How does a protein loop grip a site that offers exposed strand backbone, charged side chains and only scattered nonpolar surface? Each polar group it covers gives up water and needs a partner in return. Here the target is an ADF-H domain-containing protein from Naegleria, and the binder is a nanobody. All structures and binding effects come from computation, and none has been measured.

Target sequence: MSNIEEALKKLFSHKDDTKSVVFEWDHKNKVAIITHEGVNGLDDVRAHLDASKVMLALFAVKSIDKDDSVETQRTYYVQLPFVGVNVKPLLRRDLNSLRNAITNAVKSGLNVHVTMEITSVEDIKVDELEKRLLNACGSHKPKGFQW

Starting nanobody: QVQLVESGGGLVQAGGSLRLSCAASGNIYNILSMGWYRQTPGSQRELVATIGGPGSPDAGNTNYVDSVKGRFTISGDNAKNTVYLQMSSLKPEDTAVYYCNLVTFDPPYGVYDTYWGQGTQVTVSS

Folding the sequences together gives this model.
Amino acid sequence: MSNIEEALKKLFSHKDDTKSVVFEWDHKNKVAIITHEGVNGLDDVRAHLDASKVMLALFAVKSIDKDDSVETQRTYYVQLPFVGVNVKPLLRRDLNSLRNAITNAVKSGLNVHVTMEITSVEDIKVDELEKRLLNACGSHKPKGFQW
Amino acid sequence: QVQLVESGGGLVQAGGSLRLSCAASGNIYNILSMGWYRQTPGSQRELVATIGGPGSPDAGNTNYVDSVKGRFTISGDNAKNTVYLQMSSLKPEDTAVYYCNLVTFDPPYGVYDTYWGQGTQVTVSS
């Protein structure tokens, strides 16, 4: 099992503490490499995006609903394809190669609930992510998300 | 709607025993794990024991935090969606609120759901 496959298994496991994985494209070697694996979800992503690189971030976010008898948490997954503003125009299409490499590493296809393409960390708006997550929910919409 | 009913907590002297139970009911399927966590004031919930659910590749497999190995035993009754924690050789350090935990997988939405009960107090006096 490749290190990419292992990292993705950890992210999507209910038993593992991994809540974020950040990949970058190595143009010279034509491979995806792991830039970061972490437990802090979106905070890890914000800290590890590089304006000179083509990257793909995946992270988990939880909804929490509590009533008198039970607390329910549901885990959703977000994918952020990223092309930094300092990436040369010819290299910008490497994003497709990176996305394909990650998708192919998970033969069954990962069920990410929101995908949002970004060019800078400032594009990551929590209120926009919440709107998209609510649209991806089924009939039972959560009351809020834990960021 | 899922419900978790915890019972069996209480006050016991050190060296004593308690048996906790947690019955899950409602629209439940694809149980991945059931188990127990505990929490003292000012701390995060700590894993105590889990057992793999019938909807999991880990069905029947148990896991324990090191501090309870040899003293606590988790078991399940899949017909009743009930999990038990047999606690023996209890120590004052075991004093905590014990929470039932249920993890399910919801295939139509491709998500994991985690449920927590209200908790039951266990107090071990010296």

Numbering runs sequentially along each chain, without an antibody scheme. The nanobody's CDR3 loop lies along the target strand from Glu71 to Thr75, pairing backbone with backbone. Each candidate makes replacements in the incumbent, the best nanobody so far, and is compared with it.

## Candidate 1

What do p.Tyr109Met and p.Thr114Glu do in CDR3?

Prediction: The pair binds more tightly and becomes the incumbent. Methionine keeps tyrosine's backbone hydrogen bonds to target Asn111 and His113, while its packing moves from target Gly138 to Cys137. Glutamate preserves the backbone pairing with target Gln73 and adds a salt bridge to target Lys62. That charge pair plausibly helps, though either replacement could be responsible.

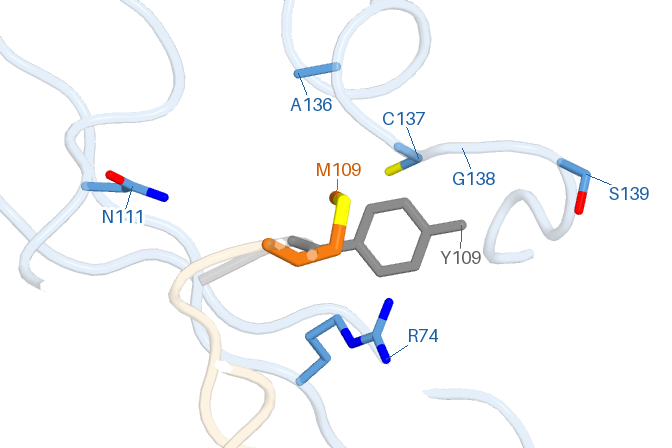
Replacement p.Tyr109Met, with the old side chain gray, the new one orange, and target residues including Arg74, Cys137 and Gly138 blue. Dashes in these pictures mark polar contacts in a single prediction; the text counts only contacts that most of the models share.

## Candidate 2

How does the nanobody respond to p.Ser33Thr in CDR1 with p.Tyr112Lys in CDR3?

Prediction: It binds far more weakly, and the incumbent stays. Thr33 hydrogen-bonds to target His14, which serine only grazes. Lys112 retains tyrosine's bonds to the backbone of target Phe12 and Thr75 but stops packing against His14. Exchanging that packing for a charge may be costly, although Thr33 could share the blame.

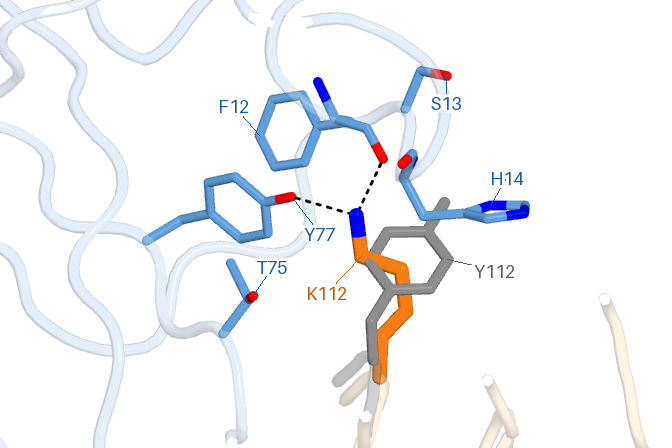
Replacement p.Tyr112Lys near target Phe12, His14 and Thr75.

## Candidate 3

What follows from p.Gly110His in CDR3?

Prediction: Binding tightens, so histidine is carried forward. Glycine only brushes target Asn111 and His113, whereas histidine packs against Asn111 and hydrogen-bonds to it. A polar ring seems well suited to this amide, covering it while supplying a partner.

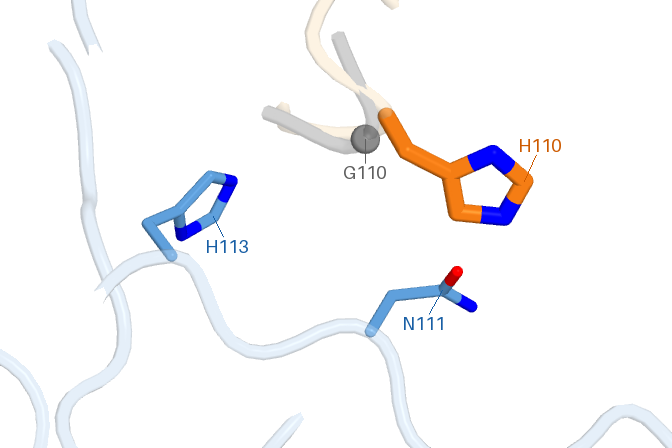
Replacement p.Gly110His beside target Asn111 and His113.

## Candidate 4

Does p.Tyr29His in CDR1 make a difference?

Prediction: Binding is essentially unchanged, and the replacement is set aside. Neither ring makes lasting contact with the target. Binder Asp113 loses some packing against target Arg74, at no evident cost.

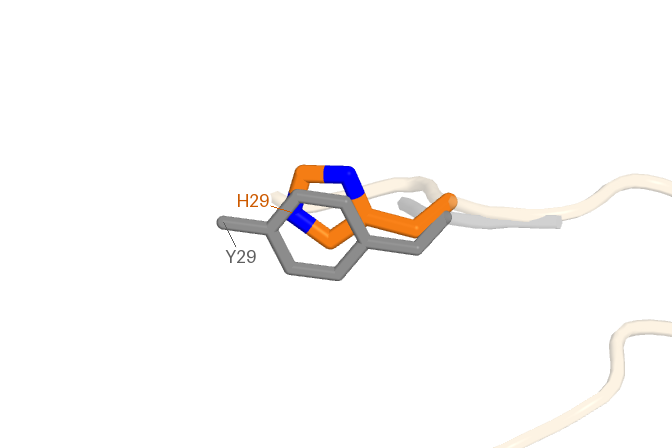
Replacement p.Tyr29His, with no target residue near enough to draw.

## Candidate 5

What happens with p.Leu32Lys in CDR1 and p.Val111Ala in CDR3?

Prediction: This candidate binds more tightly and takes over as incumbent. Lysine lies against target His14, as leucine does. Alanine keeps valine's contact with target Arg74 but gives up target His113. Meanwhile binder Met109 gains packing against Arg74, and binder His110 a backbone hydrogen bond to His113. The smaller side chain may let its neighbours settle closer, though it is not tested alone.

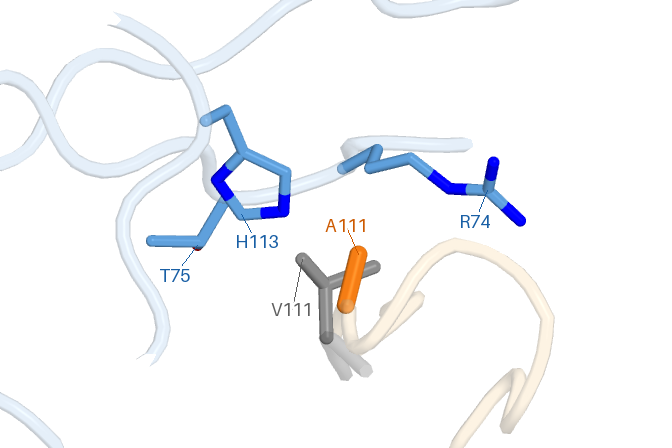
Replacement p.Val111Ala near target Arg74, Thr75 and His113.

## Candidate 6

Where do p.Met109Ser and p.Tyr115Thr, both in CDR3, leave the design?

Prediction: It binds more weakly, so neither is kept. Serine trades methionine's packing against target Arg74 and Cys137 for a hydrogen bond to Arg74. Threonine still touches target Val70 but hydrogen-bonds to target Thr72, where tyrosine packs. Binder Gln1 and Asp113 also gain contacts. Exposed hydrogen bonds compete with water, so they may not repay the lost packing.

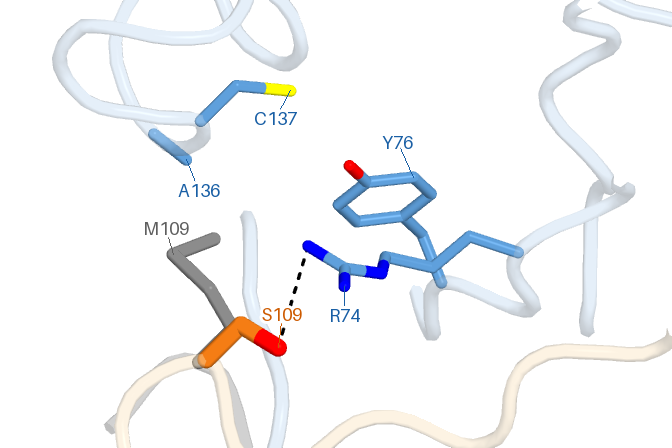
Replacement p.Met109Ser near target Arg74 and Cys137.

## Candidate 7

What is the effect of p.Asp106Gln with p.Tyr112Phe in CDR3?

Prediction: Binding weakens, and the incumbent holds. Neutral glutamine loses aspartate's salt bridge and packing with target Arg74. Phenylalanine keeps the contact with target His14 and adds packing against target Ser13 and Thr75. Binder Met109 shifts from target Arg74, His113 and Cys137 toward target Asn111 and Val112. The missing charge pair is the likelier cause, perhaps because it also positions the loop.

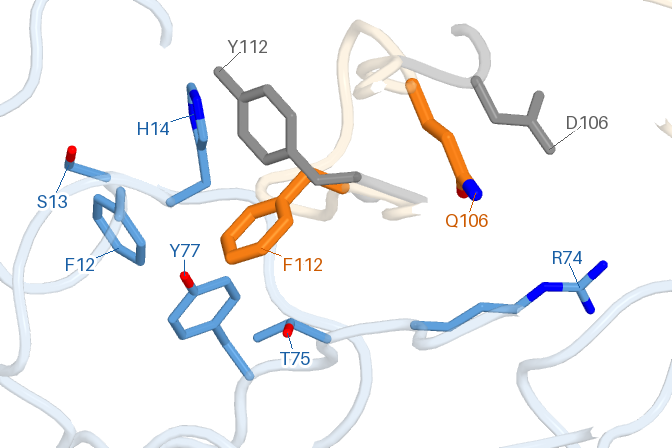
Replacements p.Tyr112Phe and p.Asp106Gln near target His14, Arg74 and Thr75.

## Candidate 8

How do p.Lys32Leu in CDR1 and p.Tyr112His in CDR3 compare with the incumbent?

Prediction: They bind about as tightly and are not adopted. Both positions still rest against target His14, and His112 preserves the backbone pairing with target Thr75. Unless the effects cancel, the nanobody needs neither the charge at 32 nor tyrosine itself at 112.

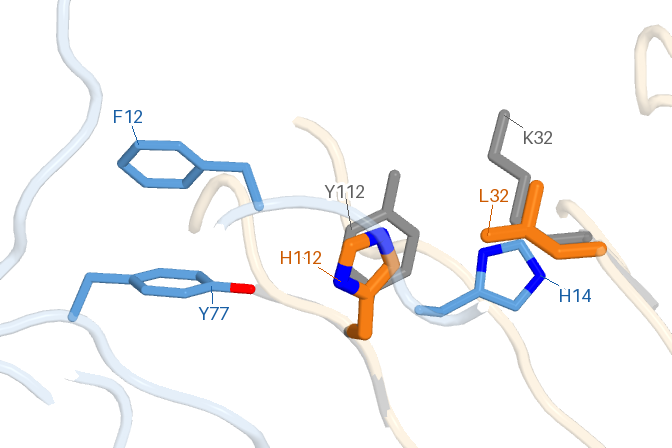
Replacements p.Tyr112His and p.Lys32Leu near target Phe12, His14 and Tyr77.

## Candidate 9

What comes of p.His110Thr and p.Tyr115His in CDR3?

Prediction: Binding is much weaker, and both are dropped. Thr110 still packs against target Asn111 and bonds to its backbone, but the backbone bond to target His113 disappears. His115 hydrogen-bonds to target Thr72 while abandoning target Val70. Binder Asp106 and Met109 lose packing against target Arg74, and Met109 also loses its bond to His113. The loop appears to loosen at several points, and either replacement could be the cause.

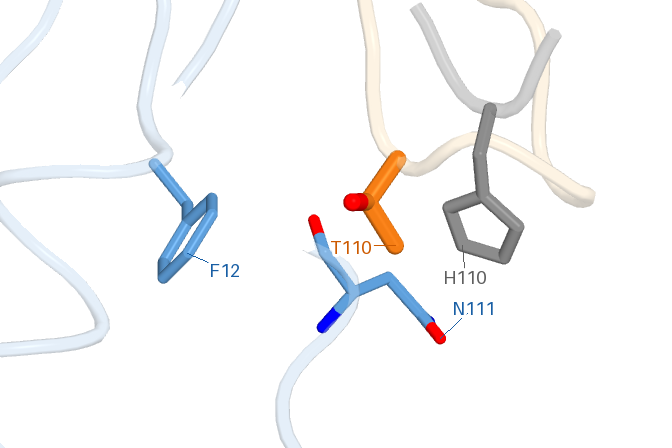
Replacement p.His110Thr near target Phe12 and Asn111.

## Candidate 10

How does p.Asp106Lys fare alongside p.Tyr112His in CDR3?

Prediction: The combination binds more weakly and is passed over. Lysine puts a positive charge beside target Arg74, where aspartate forms a salt bridge. His112 stays against target His14 and adds contacts with target Thr75. Binder Met109 again slides away from Arg74, and binder Asp58 loses its salt bridge to target Lys15. Since His112 is tolerated in candidate 8, the charge reversal is the stronger suspect.

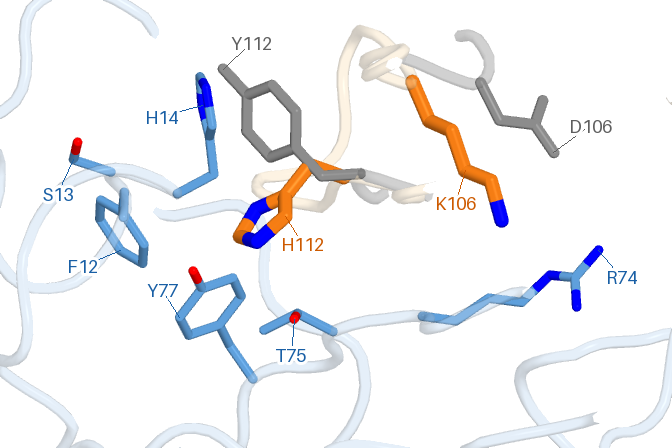
Replacements p.Tyr112His and p.Asp106Lys near target His14, Arg74 and Thr75.

## Candidate 11

What does p.Tyr112Val do on its own in CDR3?

Prediction: Binding holds about steady, and tyrosine remains. Valine reproduces both the packing against target His14 and the backbone pairing with target Thr75. An aromatic ring therefore seems unnecessary here, provided those contacts survive.

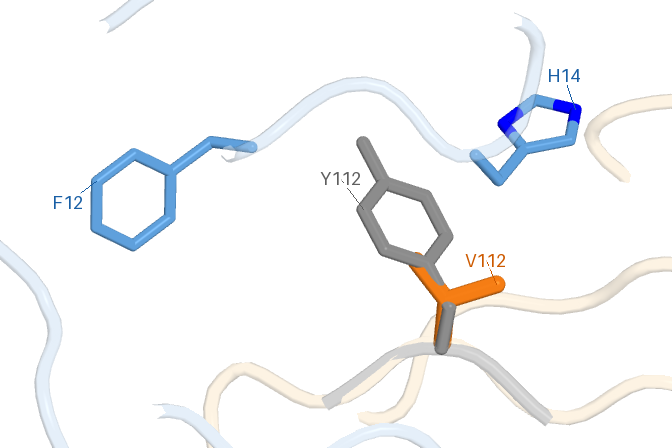
Replacement p.Tyr112Val near target Phe12 and His14.

## Candidate 12

What results from p.Asp58Ser in CDR2 with p.Met109Ile in CDR3?

Prediction: The nanobody binds more weakly, leaving the incumbent in place. Serine scarcely reaches target Lys15, aspartate's salt-bridge partner. Isoleucine keeps methionine's contacts with target Arg74 and His113, but the shorter, branched chain misses target Cys137. Binder Lys32 also leaves target His14. Lost charge pairing, lost reach or both could account for this.

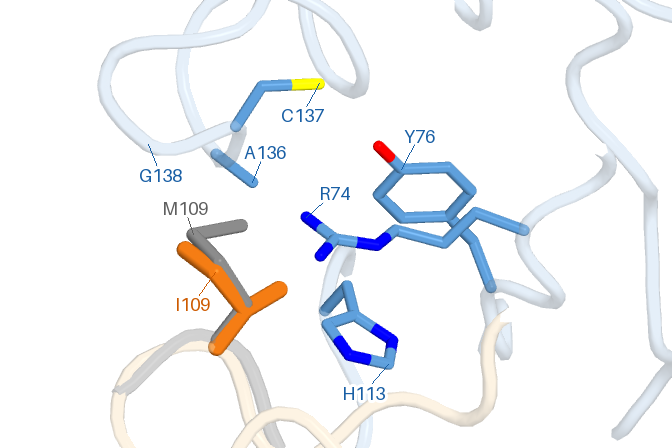
Replacement p.Met109Ile near target Arg74, His113 and Cys137.

## Candidate 13

How does p.Glu114Leu alone affect CDR3?

Prediction: Weaker binding follows, so glutamate stays. Leucine maintains the backbone pairing with target Gln73 but cannot form the salt bridge to target Lys62. Binder Lys32 also loses its packing against target His14, and binder His110 its bond to target His113. This single replacement suggests that the acid matters, and that it contributes to the gain in candidate 1.

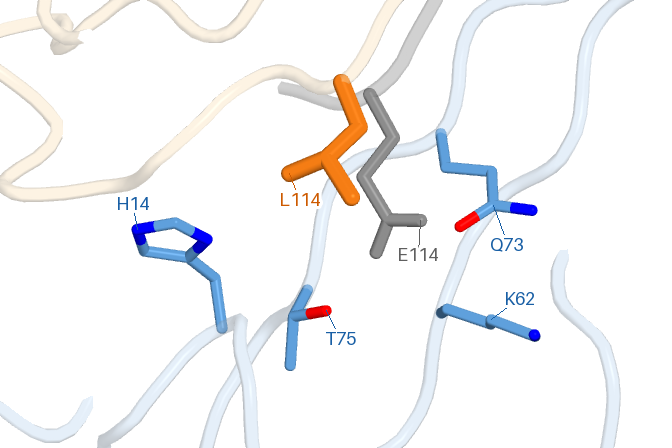
Replacement p.Glu114Leu near target Lys62 and Gln73.

## Candidate 14

What do the neighbouring CDR3 replacements p.His110Pro and p.Ala111His bring?

Prediction: Binding is far weaker, and the incumbent stands. The original residues pack against target Asn111 and Arg74, with binder His110 also bonding through its backbone to target His113. The candidate yields no reliable bound structure, so contacts cannot explain the result. Proline lacks a backbone NH and restricts the loop, while histidine may crowd the space alanine occupies.

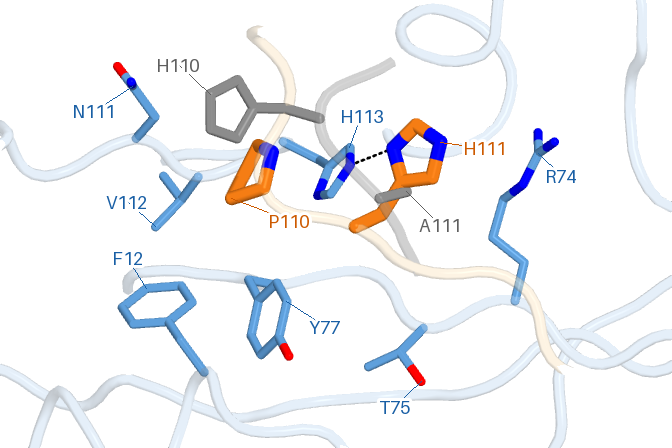
Replacements p.His110Pro and p.Ala111His near target Arg74, Asn111 and His113.

## Candidate 15

What happens when p.Tyr29His in CDR1 accompanies p.Tyr115Ile in CDR3?

Prediction: The pair binds more tightly and becomes the incumbent. Position 29 still has no lasting target contact. Isoleucine packs against target Val70 and Thr72, as tyrosine does, and binder Asp113 now touches Thr72 too. Because His29 alone changes little in candidate 4, isoleucine probably drives the gain. Its branched, nonpolar side chain favors strand geometry and may fit this patch more snugly.

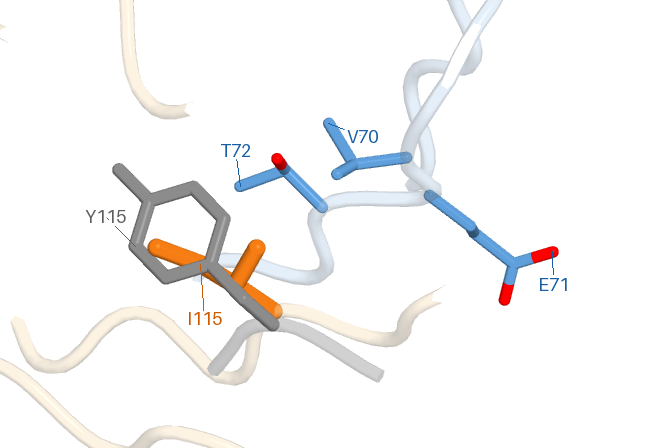
Replacement p.Tyr115Ile beside target Val70, Glu71 and Thr72.

## Candidate 16

Do p.Val103Leu and p.Phe105Tyr in CDR3 change anything?

Prediction: Binding is much the same, and neither is retained. Leucine rests against target His14 just as valine does, and neither aromatic residue at 105 holds a contact with the target. The added bulk apparently finds nothing new to engage.

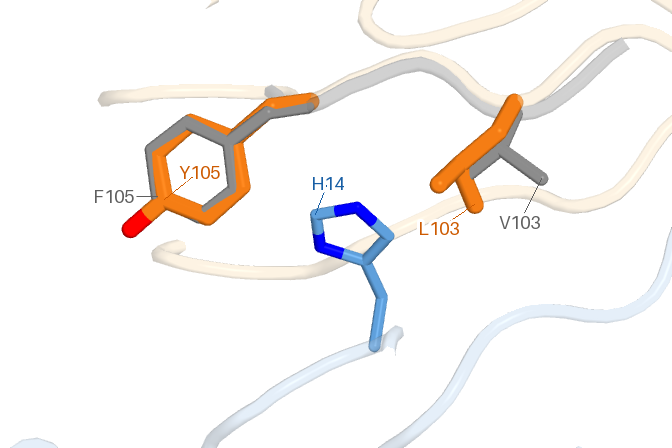
Replacements p.Val103Leu and p.Phe105Tyr near target His14.

## What the target asks of a binder

Candidate 15 is the best design overall, with a confidently modelled interface, and is predicted to bind far more tightly than the starting nanobody. It carries p.Tyr29His, p.Leu32Lys, p.Tyr109Met, p.Gly110His, p.Val111Ala, p.Thr114Glu and p.Tyr115Ile.

Final nanobody: QVQLVESGGGLVQAGGSLRLSCAASGNIHNIKSMGWYRQTPGSQRELVATIGGPGSPDAGNTNYVDSVKGRFTISGDNAKNTVYLQMSSLKPEDTAVYYCNLVTFDPPMHAYDEIWGQGTQVTVSS

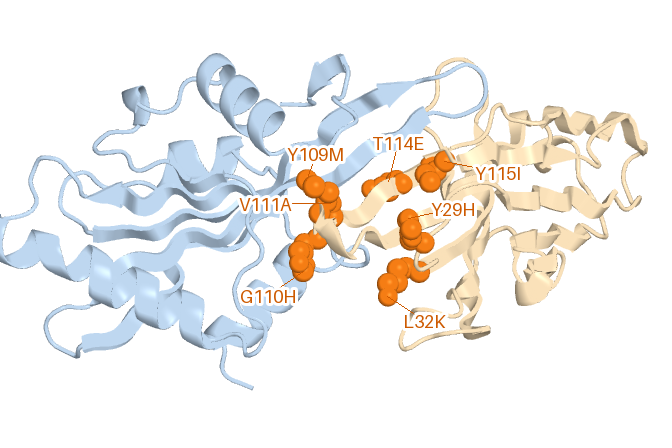
The final complex, with the target pale blue, the binder pale orange and the side chains that differ from the start as orange spheres.

The predictions favor keeping binder positions 112, 114 and 116 paired through their backbones with target Thr75, Gln73 and Glu71. Around that strand, they favor acids facing the target's positive charges: Glu114 opposite Lys62, Asp106 and Asp113 opposite Arg74, and Asp58 opposite Lys15. Of these, only Glu114 is tested in isolation, and Asp113 is never varied.

Elsewhere on the binder, they favor a long, flexible methionine at 109 reaching target Cys137, histidine at 110 against target Asn111, a small residue at 111, and nonpolar isoleucine at 115 over target Val70 and Thr72. Position 112 accepts tyrosine, histidine or valine, all of which pack against target His14.

The changes to avoid, mostly judged from paired replacements, are removing those acids, placing lysine at 106 or 112, shortening 109, making 115 more polar, and combining proline at 110 with bulk at 111. Where packing or a salt bridge is lost, new hydrogen bonds are not predicted to make up for it.